Researcher: The site on this DUF4180 domain-containing protein, from the Terrabacteria group, mixes greasy helical surface with charged side chains. How does a minibinder cover the first while satisfying the second?

The target is MTTTLETIHDVPVLMCAAEGGRIARESDALDLIGDAGYQGAGWVVVPVERFDEAFFELRTRVAGDIVQKFVQYGVRLAVIGDISRHTEASSSLRDFVRECNRGRQTWFLTDLDELRDRLRG

The starting binder is MSIEEKLKIIKKEFLEYIKEYPDPLEKNTAVILLFMYGVGEEYDLTKEEKKEIAKEFYKLLKENIKDFDKIKDRIKKYIKIFLK

This is the structural model for those sequences.
């Protein structure tokens, strides 16, 4: 598992590589949350390639299990990449993504430039 | 599975979810929407079943969240979204 601690506009973030093990369950989230705490990062940034299709299928509850843990432990999550095929297939997912992006706890963003823009301030 | 059986299971899961969640759903109430969509899809809830379960979610949140008034309007918004 490869993560890198980076600073974006003075915000410490734990960056996950696009290549690596699947992030599929609660224990995977807890591992990342622990790593973030150890390294002093308040954000974990995960490329969409690290998730299975099941994460984007709300009926599986995988997204719920993972996202809830980040909220529970106060570690913010940014998912980076193009998820349009999922949000086009599910209005429920689209609604959830939009509501997340209105806040500052969980973000679904297209690329790292968007992340850098949002973290400014 | 009957609506009564679905409701019983979902209520239990939701109460456990609330108890496990640290202090403020206030900071990210969108996870409540995620929970509602997840169970709606997992149990293939009809619109009528969604209406009944939404009433129960509202009641349980009101009864179990210390500062519910601070999130009340957002919860009502999410229920409207869930029922669409």
């Amino acid at each position: 598992m490869t993560t890198t601690l980076e600073t974006i506009h003075d915000v410490p973030v734990l960056m996950c590589a696009a290549e690596g093990g699947r992030i599929a369950r609660e224990s995977d989230a807890l591992d990342l949350i622990g790593d973030a705490g150890y390294q002093g990062a308040g954000w974990v940034v995960v490329p969409v390639e690290r998730f299975d299709e099941a994460f984007f299928e709300l009926r599986t509850r995988v997204a719920g299990d993972i996202v809830q843990k980040f909220v529970q432990y106060g570690v913010r999550l940014a998912v980076i990449g193009d998820i349009s095929r999922h949000t086009e297939a599910s209005s429920s997912l689209r609604d959830f993504v939009r509501e997340c992006n209105r806040g500052r706890q969980t973000w679904f963003l297209t690329d790292l430039d968007e992340l850098r823009d949002r973290l400014r301030g | 599975m009957s609506i009564e059986e679905k409701l019983k299971i979902i209520k239990k899961e939701f109460l456990e979810y609330i108890k496990e969640y640290p202090d403020p759903l206030e900071k990210n109430t969108a996870v409540i929407l995620l929970f509602m969509y997840g169970v709606g899809e997992e149990y293939d809830l009809t619109k009528e079943e969604k209406k009944e379960i939404a009433k129960e979610f509202y009641k349980l949140l009101k009864e179990n969240i210390k500062d519910f008034d601070k999130i009340k309007d957002r919860i009502k918004k999410y229920i409207k979204i869930f029922l669409k």

Modeller: All structures and effects here are computed by comparing predicted interfaces, and none is measured. Each trial is set against the incumbent, the best design so far.

Researcher: Take Y21L+Y78L. Binder Tyr21, in a loop, rests on target Val71, and helical Tyr78 on target Glu99.

Modeller: The pair is predicted to stabilize the complex and becomes the incumbent. Leu21 touches target Gln68 and Val71, Leu78 keeps Glu99, and binder Tyr17 gains hydrogen bonds to target Gly64 and Gln68. Smaller side chains may let the helices settle, though neither edit is isolated.

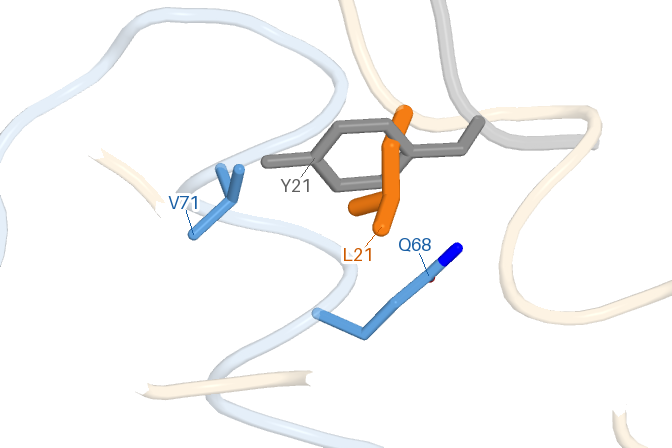
Y21L beside target Gln68 and Val71, with the old side chain gray, the new one orange and target residues blue. Dashes in these pictures mark polar contacts in a single prediction; the text follows the consensus of the predictions, so the two can differ.

Researcher: What about L21F+L33I+L78Y? Leu21 contacts target Gln68 and Val71, helical Leu33 target Asp95 and Glu99, and Leu78 also Glu99.

Modeller: This underperforms badly in silico. No reliable binding arrangement emerges, so contacts cannot tell us which edit is responsible.

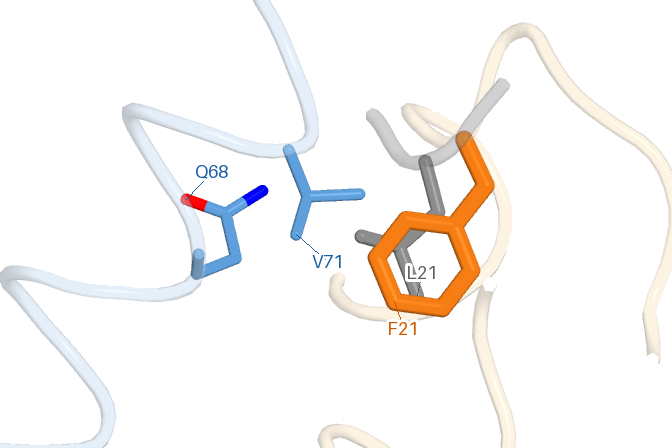
L21F with target Gln68 and Val71.

Researcher: And L21K alone, replacing the leucine against target Gln68 and Val71?

Modeller: It is computed to be strongly unfavorable. Lys21 only grazes Gln68, and binder Tyr17 loses target Gly64. A long, charged side chain probably suits the surface around Val71 poorly.

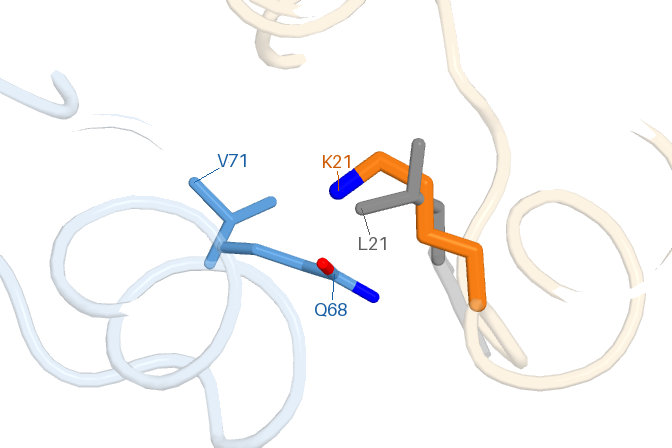
L21K with target Gln68 and Val71.

Researcher: P24V changes a proline in the binder's second helix that has no lasting target contact.

Modeller: It outperforms the incumbent in silico and is kept. Val24 has no lasting contact either, while binder Ile81 gains target Glu99. Removing proline may relax the local backbone, but the contacts offer no clear explanation.

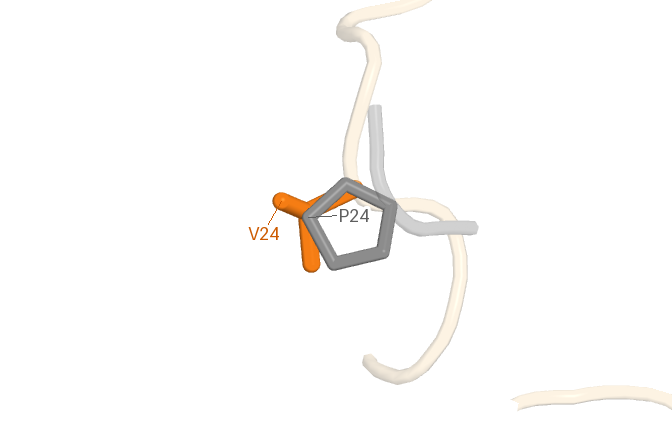
P24V, with no target residue near enough to draw.

Researcher: How does L34W fare? Leu34, in the binder's third helix, sits on target Ala63, Gly64, Val67 and Phe96.

Modeller: It is predicted to destabilize the complex greatly. Trp34 reaches target Glu57, Leu58 and Leu93 but leaves Val67, and binder Tyr17 loses its hydrogen bonds to Gly64 and Gln68. In this setting, the large ring may disturb neighboring contacts.

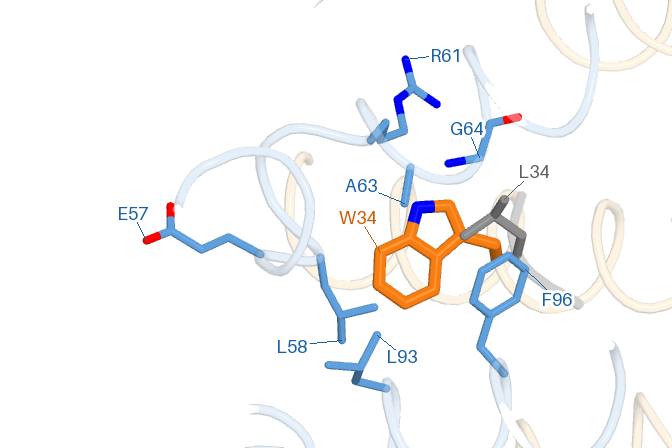
L34W amid target Glu57, Leu58, Ala63, Gly64, Leu93 and Phe96.

Researcher: On the same helix, A30R replaces an alanine lying against target Glu99 and Cys100.

Modeller: That is computed to be highly unfavorable. Arg30 hydrogen-bonds to Glu99's backbone, without a salt bridge, and loses Cys100. Binder Tyr17 again loses its hydrogen bonds. I infer that the space is too tight for arginine.

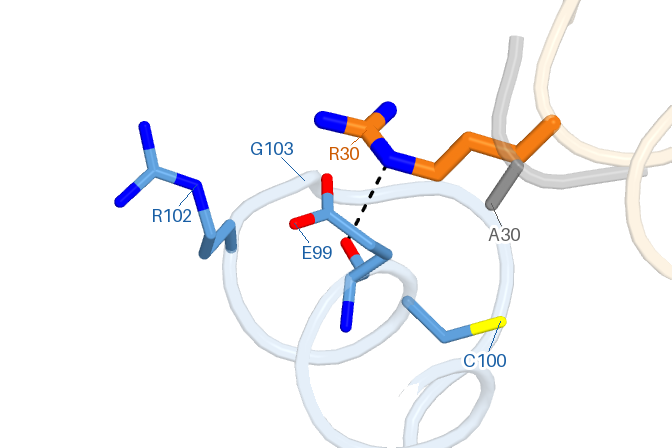
A30R near target Glu99, Cys100 and Arg102.

Researcher: Consider E13K+L33F+V39A. Glu13, in the first helix, forms a salt bridge with target Arg61, Leu33 touches target Glu99, and Val39 just brushes Arg61.

Modeller: The set underperforms severely in silico and yields no trustworthy pose. Lysine facing Arg61 could be repulsive, but the three edits cannot be separated.

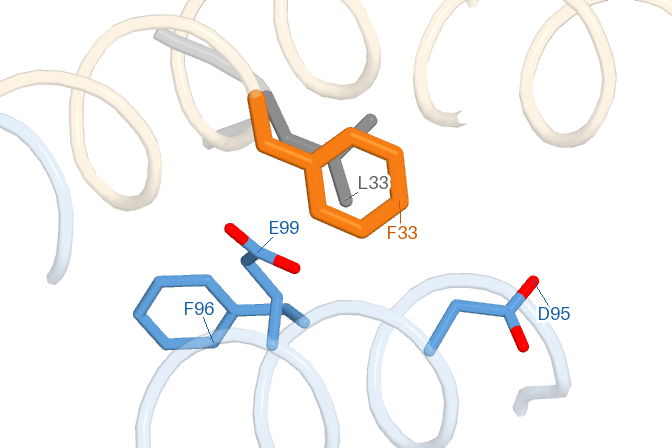
L33F with target Asp95, Phe96 and Glu99.

Researcher: In E13D+E42K, both original binder glutamates form salt bridges with target Arg61.

Modeller: Together they are predicted to destabilize the complex sharply. Asp13 makes no persistent contact, and Lys42 scarcely reaches target Arg59 and Arg61. Both bridges vanish, plausibly because aspartate is too short and lysine carries the opposite charge to glutamate.

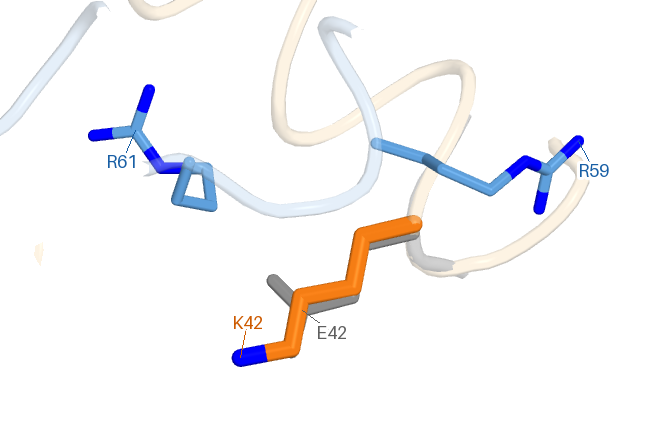
E42K near target Arg59 and Arg61.

Researcher: What does L34F do to the leucine's site on target Ala63, Gly64, Val67 and Phe96?

Modeller: It is computed to be very unfavorable. Phe34 trades Val67 for target Leu58, binder Leu21 loses target Val71, and binder Tyr17 loses a hydrogen bond to Gln68. With these neighbors, a ring seems to fit poorly.

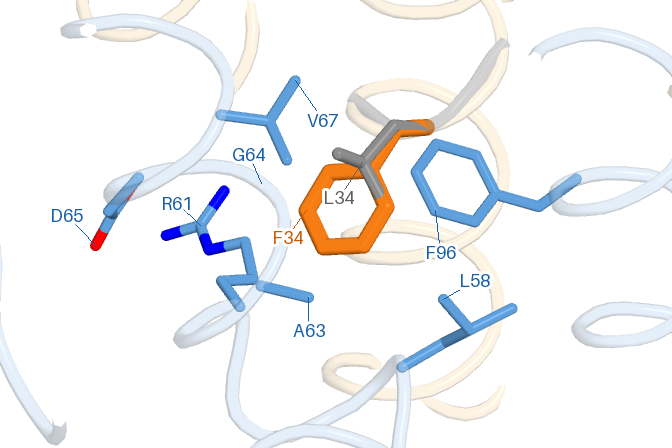
L34F among target Leu58, Ala63, Gly64, Val67 and Phe96.

Researcher: Now L21N+L34W+G38A. Leu21 touches target Gln68 and Val71, Leu34 occupies that same site, and helical Gly38 skims target Leu58, Arg59 and Arg61.

Modeller: The combination is predicted to stabilize the complex, and all three edits carry forward. Trp34 lies on target Leu58, Arg61, Gly64 and Phe96, while Asn21 and Ala38 make only glancing contact. Binder Val24 now meets target Gln68, Val71 and Gln72, although Tyr17 loses its hydrogen bonds. Since L34W alone was unfavorable, its partners probably allow a different seating: Asn21 may free room, and Ala38 may steady the helix.

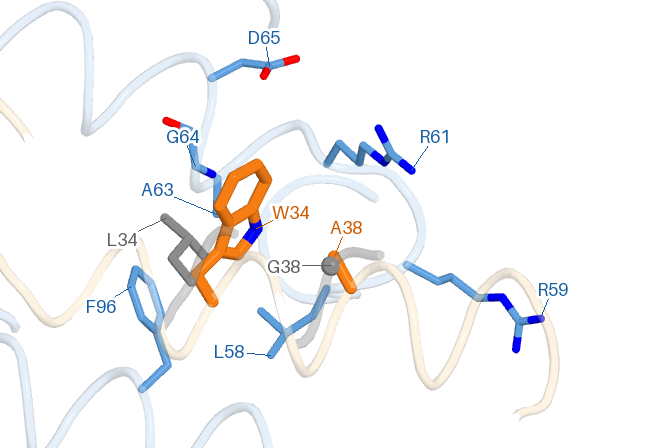
L34W+G38A with target Leu58, Arg59, Arg61, Gly64 and Phe96.

Researcher: Next is E13K+A30S+E41K. Glu13 pairs with target Arg61, and Ala30 touches target Phe96, Glu99 and Cys100. Glu41, on the third helix, hydrogen-bonds with target Arg59 and Ser92.

Modeller: It underperforms by a wide margin in silico, with no dependable pose. Putting lysines near target arginines is a plausible cause, though serine's share is unknown.

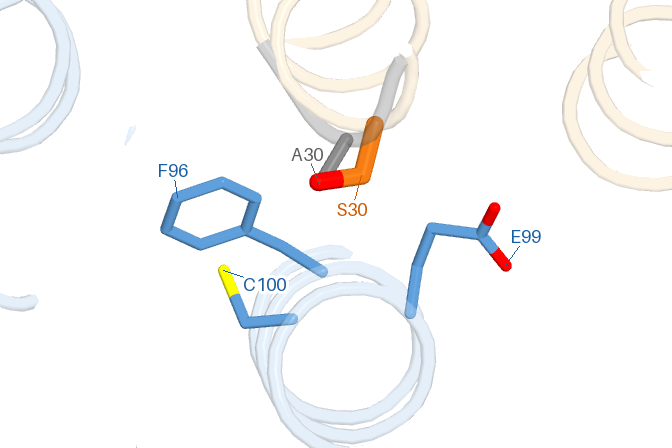
A30S, laid onto the earlier design's pose, with target Phe96, Glu99 and Cys100.

Researcher: V31L lengthens a third-helix valine that hardly reaches target Val67.

Modeller: The edit is computed to be favorable and joins the incumbent. Leu31 nestles against target Val67 and Gln68, binder Tyr17 regains Gln68, and binder Asn28 hydrogen-bonds to target Thr106. The extra reach probably fills a hydrophobic gap.

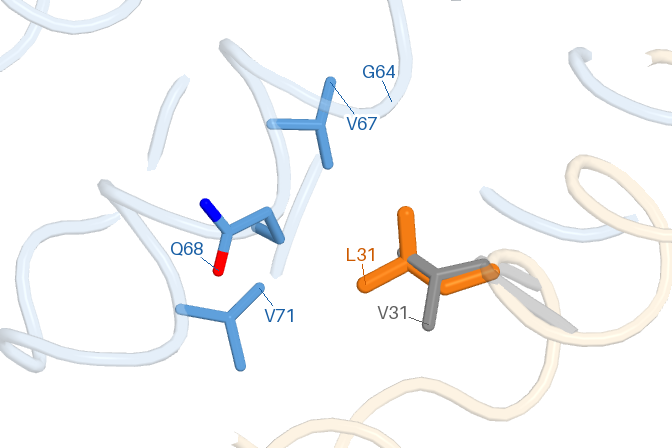
V31L with target Gly64, Val67, Gln68 and Val71.

Researcher: And M36L? Met36 shares that helix but has no sustained target contact.

Modeller: It is predicted to leave stability essentially unchanged, so the incumbent stays. Leu36 also stays clear of the target, which may explain it. Binder Glu41 and Asp44 gain polar contacts with target Arg59, without evident benefit.

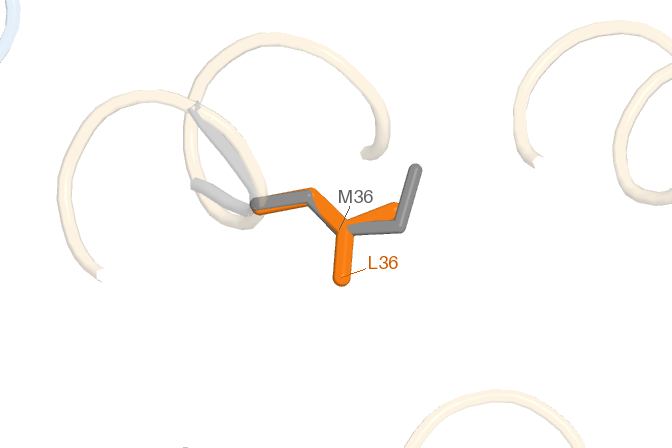
M36L, with no target residue close enough to show.

Researcher: Take V24Y+R74E+I81E. Val24 touches target Gln68, Val71 and Gln72. In the fifth helix, Arg74 forms a salt bridge with target Glu99 while lying against target Arg102, and Ile81 rests on target Asp95.

Modeller: These are predicted to destabilize the complex substantially. Tyr24 adds a hydrogen bond to Gln68, and Glu81 pairs with target Arg98, but Glu74 now faces Glu99 and Glu81 faces Asp95. Repulsion may outweigh the gains, though tyrosine's bulk could contribute.

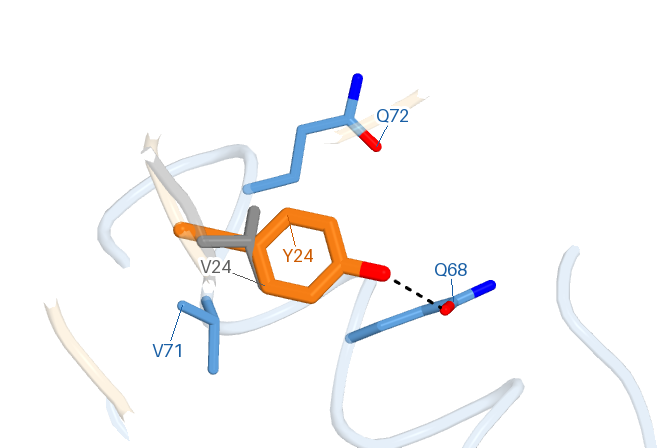
V24Y with target Gln68, Val71 and Gln72.

Researcher: What of L31F, where the leucine contacts target Val67 and Gln68?

Modeller: It underperforms the incumbent in silico. Phe31 keeps Gln68 but exchanges Val67 for target Gly64, and binder Trp34 loses target Leu58. Leucine apparently matches a space that valine underfills and phenylalanine crowds.

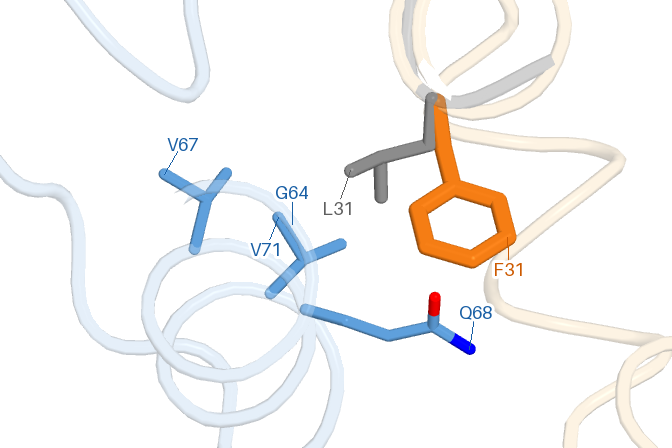
L31F with target Gly64, Val67, Gln68 and Val71.

Researcher: W34F shrinks the ring lying on target Leu58, Arg61, Gly64 and Phe96.

Modeller: It is computed to be about neutral, and Trp34 stays. Phe34 keeps those contacts and adds target Ala63. Either ring seems acceptable in this background, though both were unfavorable earlier.

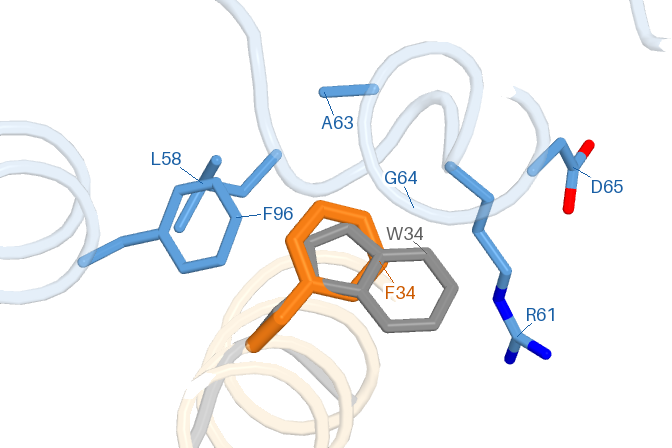
W34F among target Leu58, Arg61, Ala63, Gly64 and Phe96.

Researcher: Which design comes out best?

Modeller: The one carrying Y21N+P24V+V31L+L34W+G38A+Y78L. It far outperforms the start in silico, with a confidently predicted interface.

Its sequence is MSIEEKLKIIKKEFLEYIKENPDVLEKNTALILWFMYAVGEEYDLTKEEKKEIAKEFYKLLKENIKDFDKIKDRIKKLIKIFLK

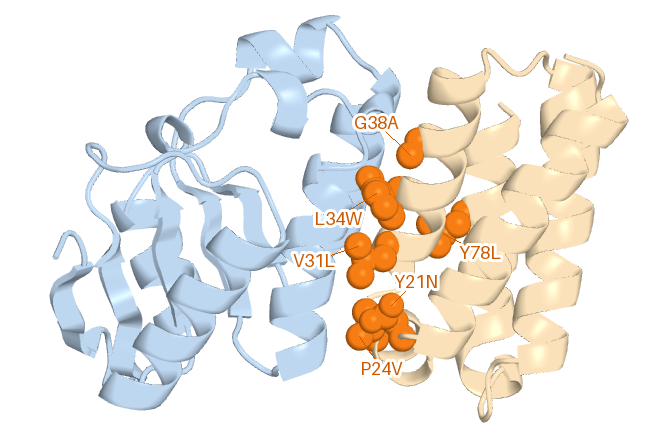
The whole final complex, target pale blue and binder pale orange, with side chains that differ from the start as orange spheres.

Researcher: So what does this target want from a binder?

Modeller: The predictions favor a fitted hydrophobic center: binder Leu31 on target Val67, Val24 on target Val71, and a small residue such as Ala30 against target Phe96 and Cys100. Position 34 takes an aromatic ring over target Leu58 and Phe96, but only alongside Asn21 and Ala38 in these trials. Binder Tyr37, never edited, also covers Leu58 and hydrogen-bonds to target Asp95.

Around that center, they favor complementary charge: binder Glu13 and Glu42 for target Arg61, Glu41 by target Arg59 and Ser92, and Arg74 for target Glu99, although that evidence comes from combined edits. They disfavor lysine at binder position 21, arginine at 30, phenylalanine at 31, and like charges facing the target's arginines or its acidic Asp95 and Glu99.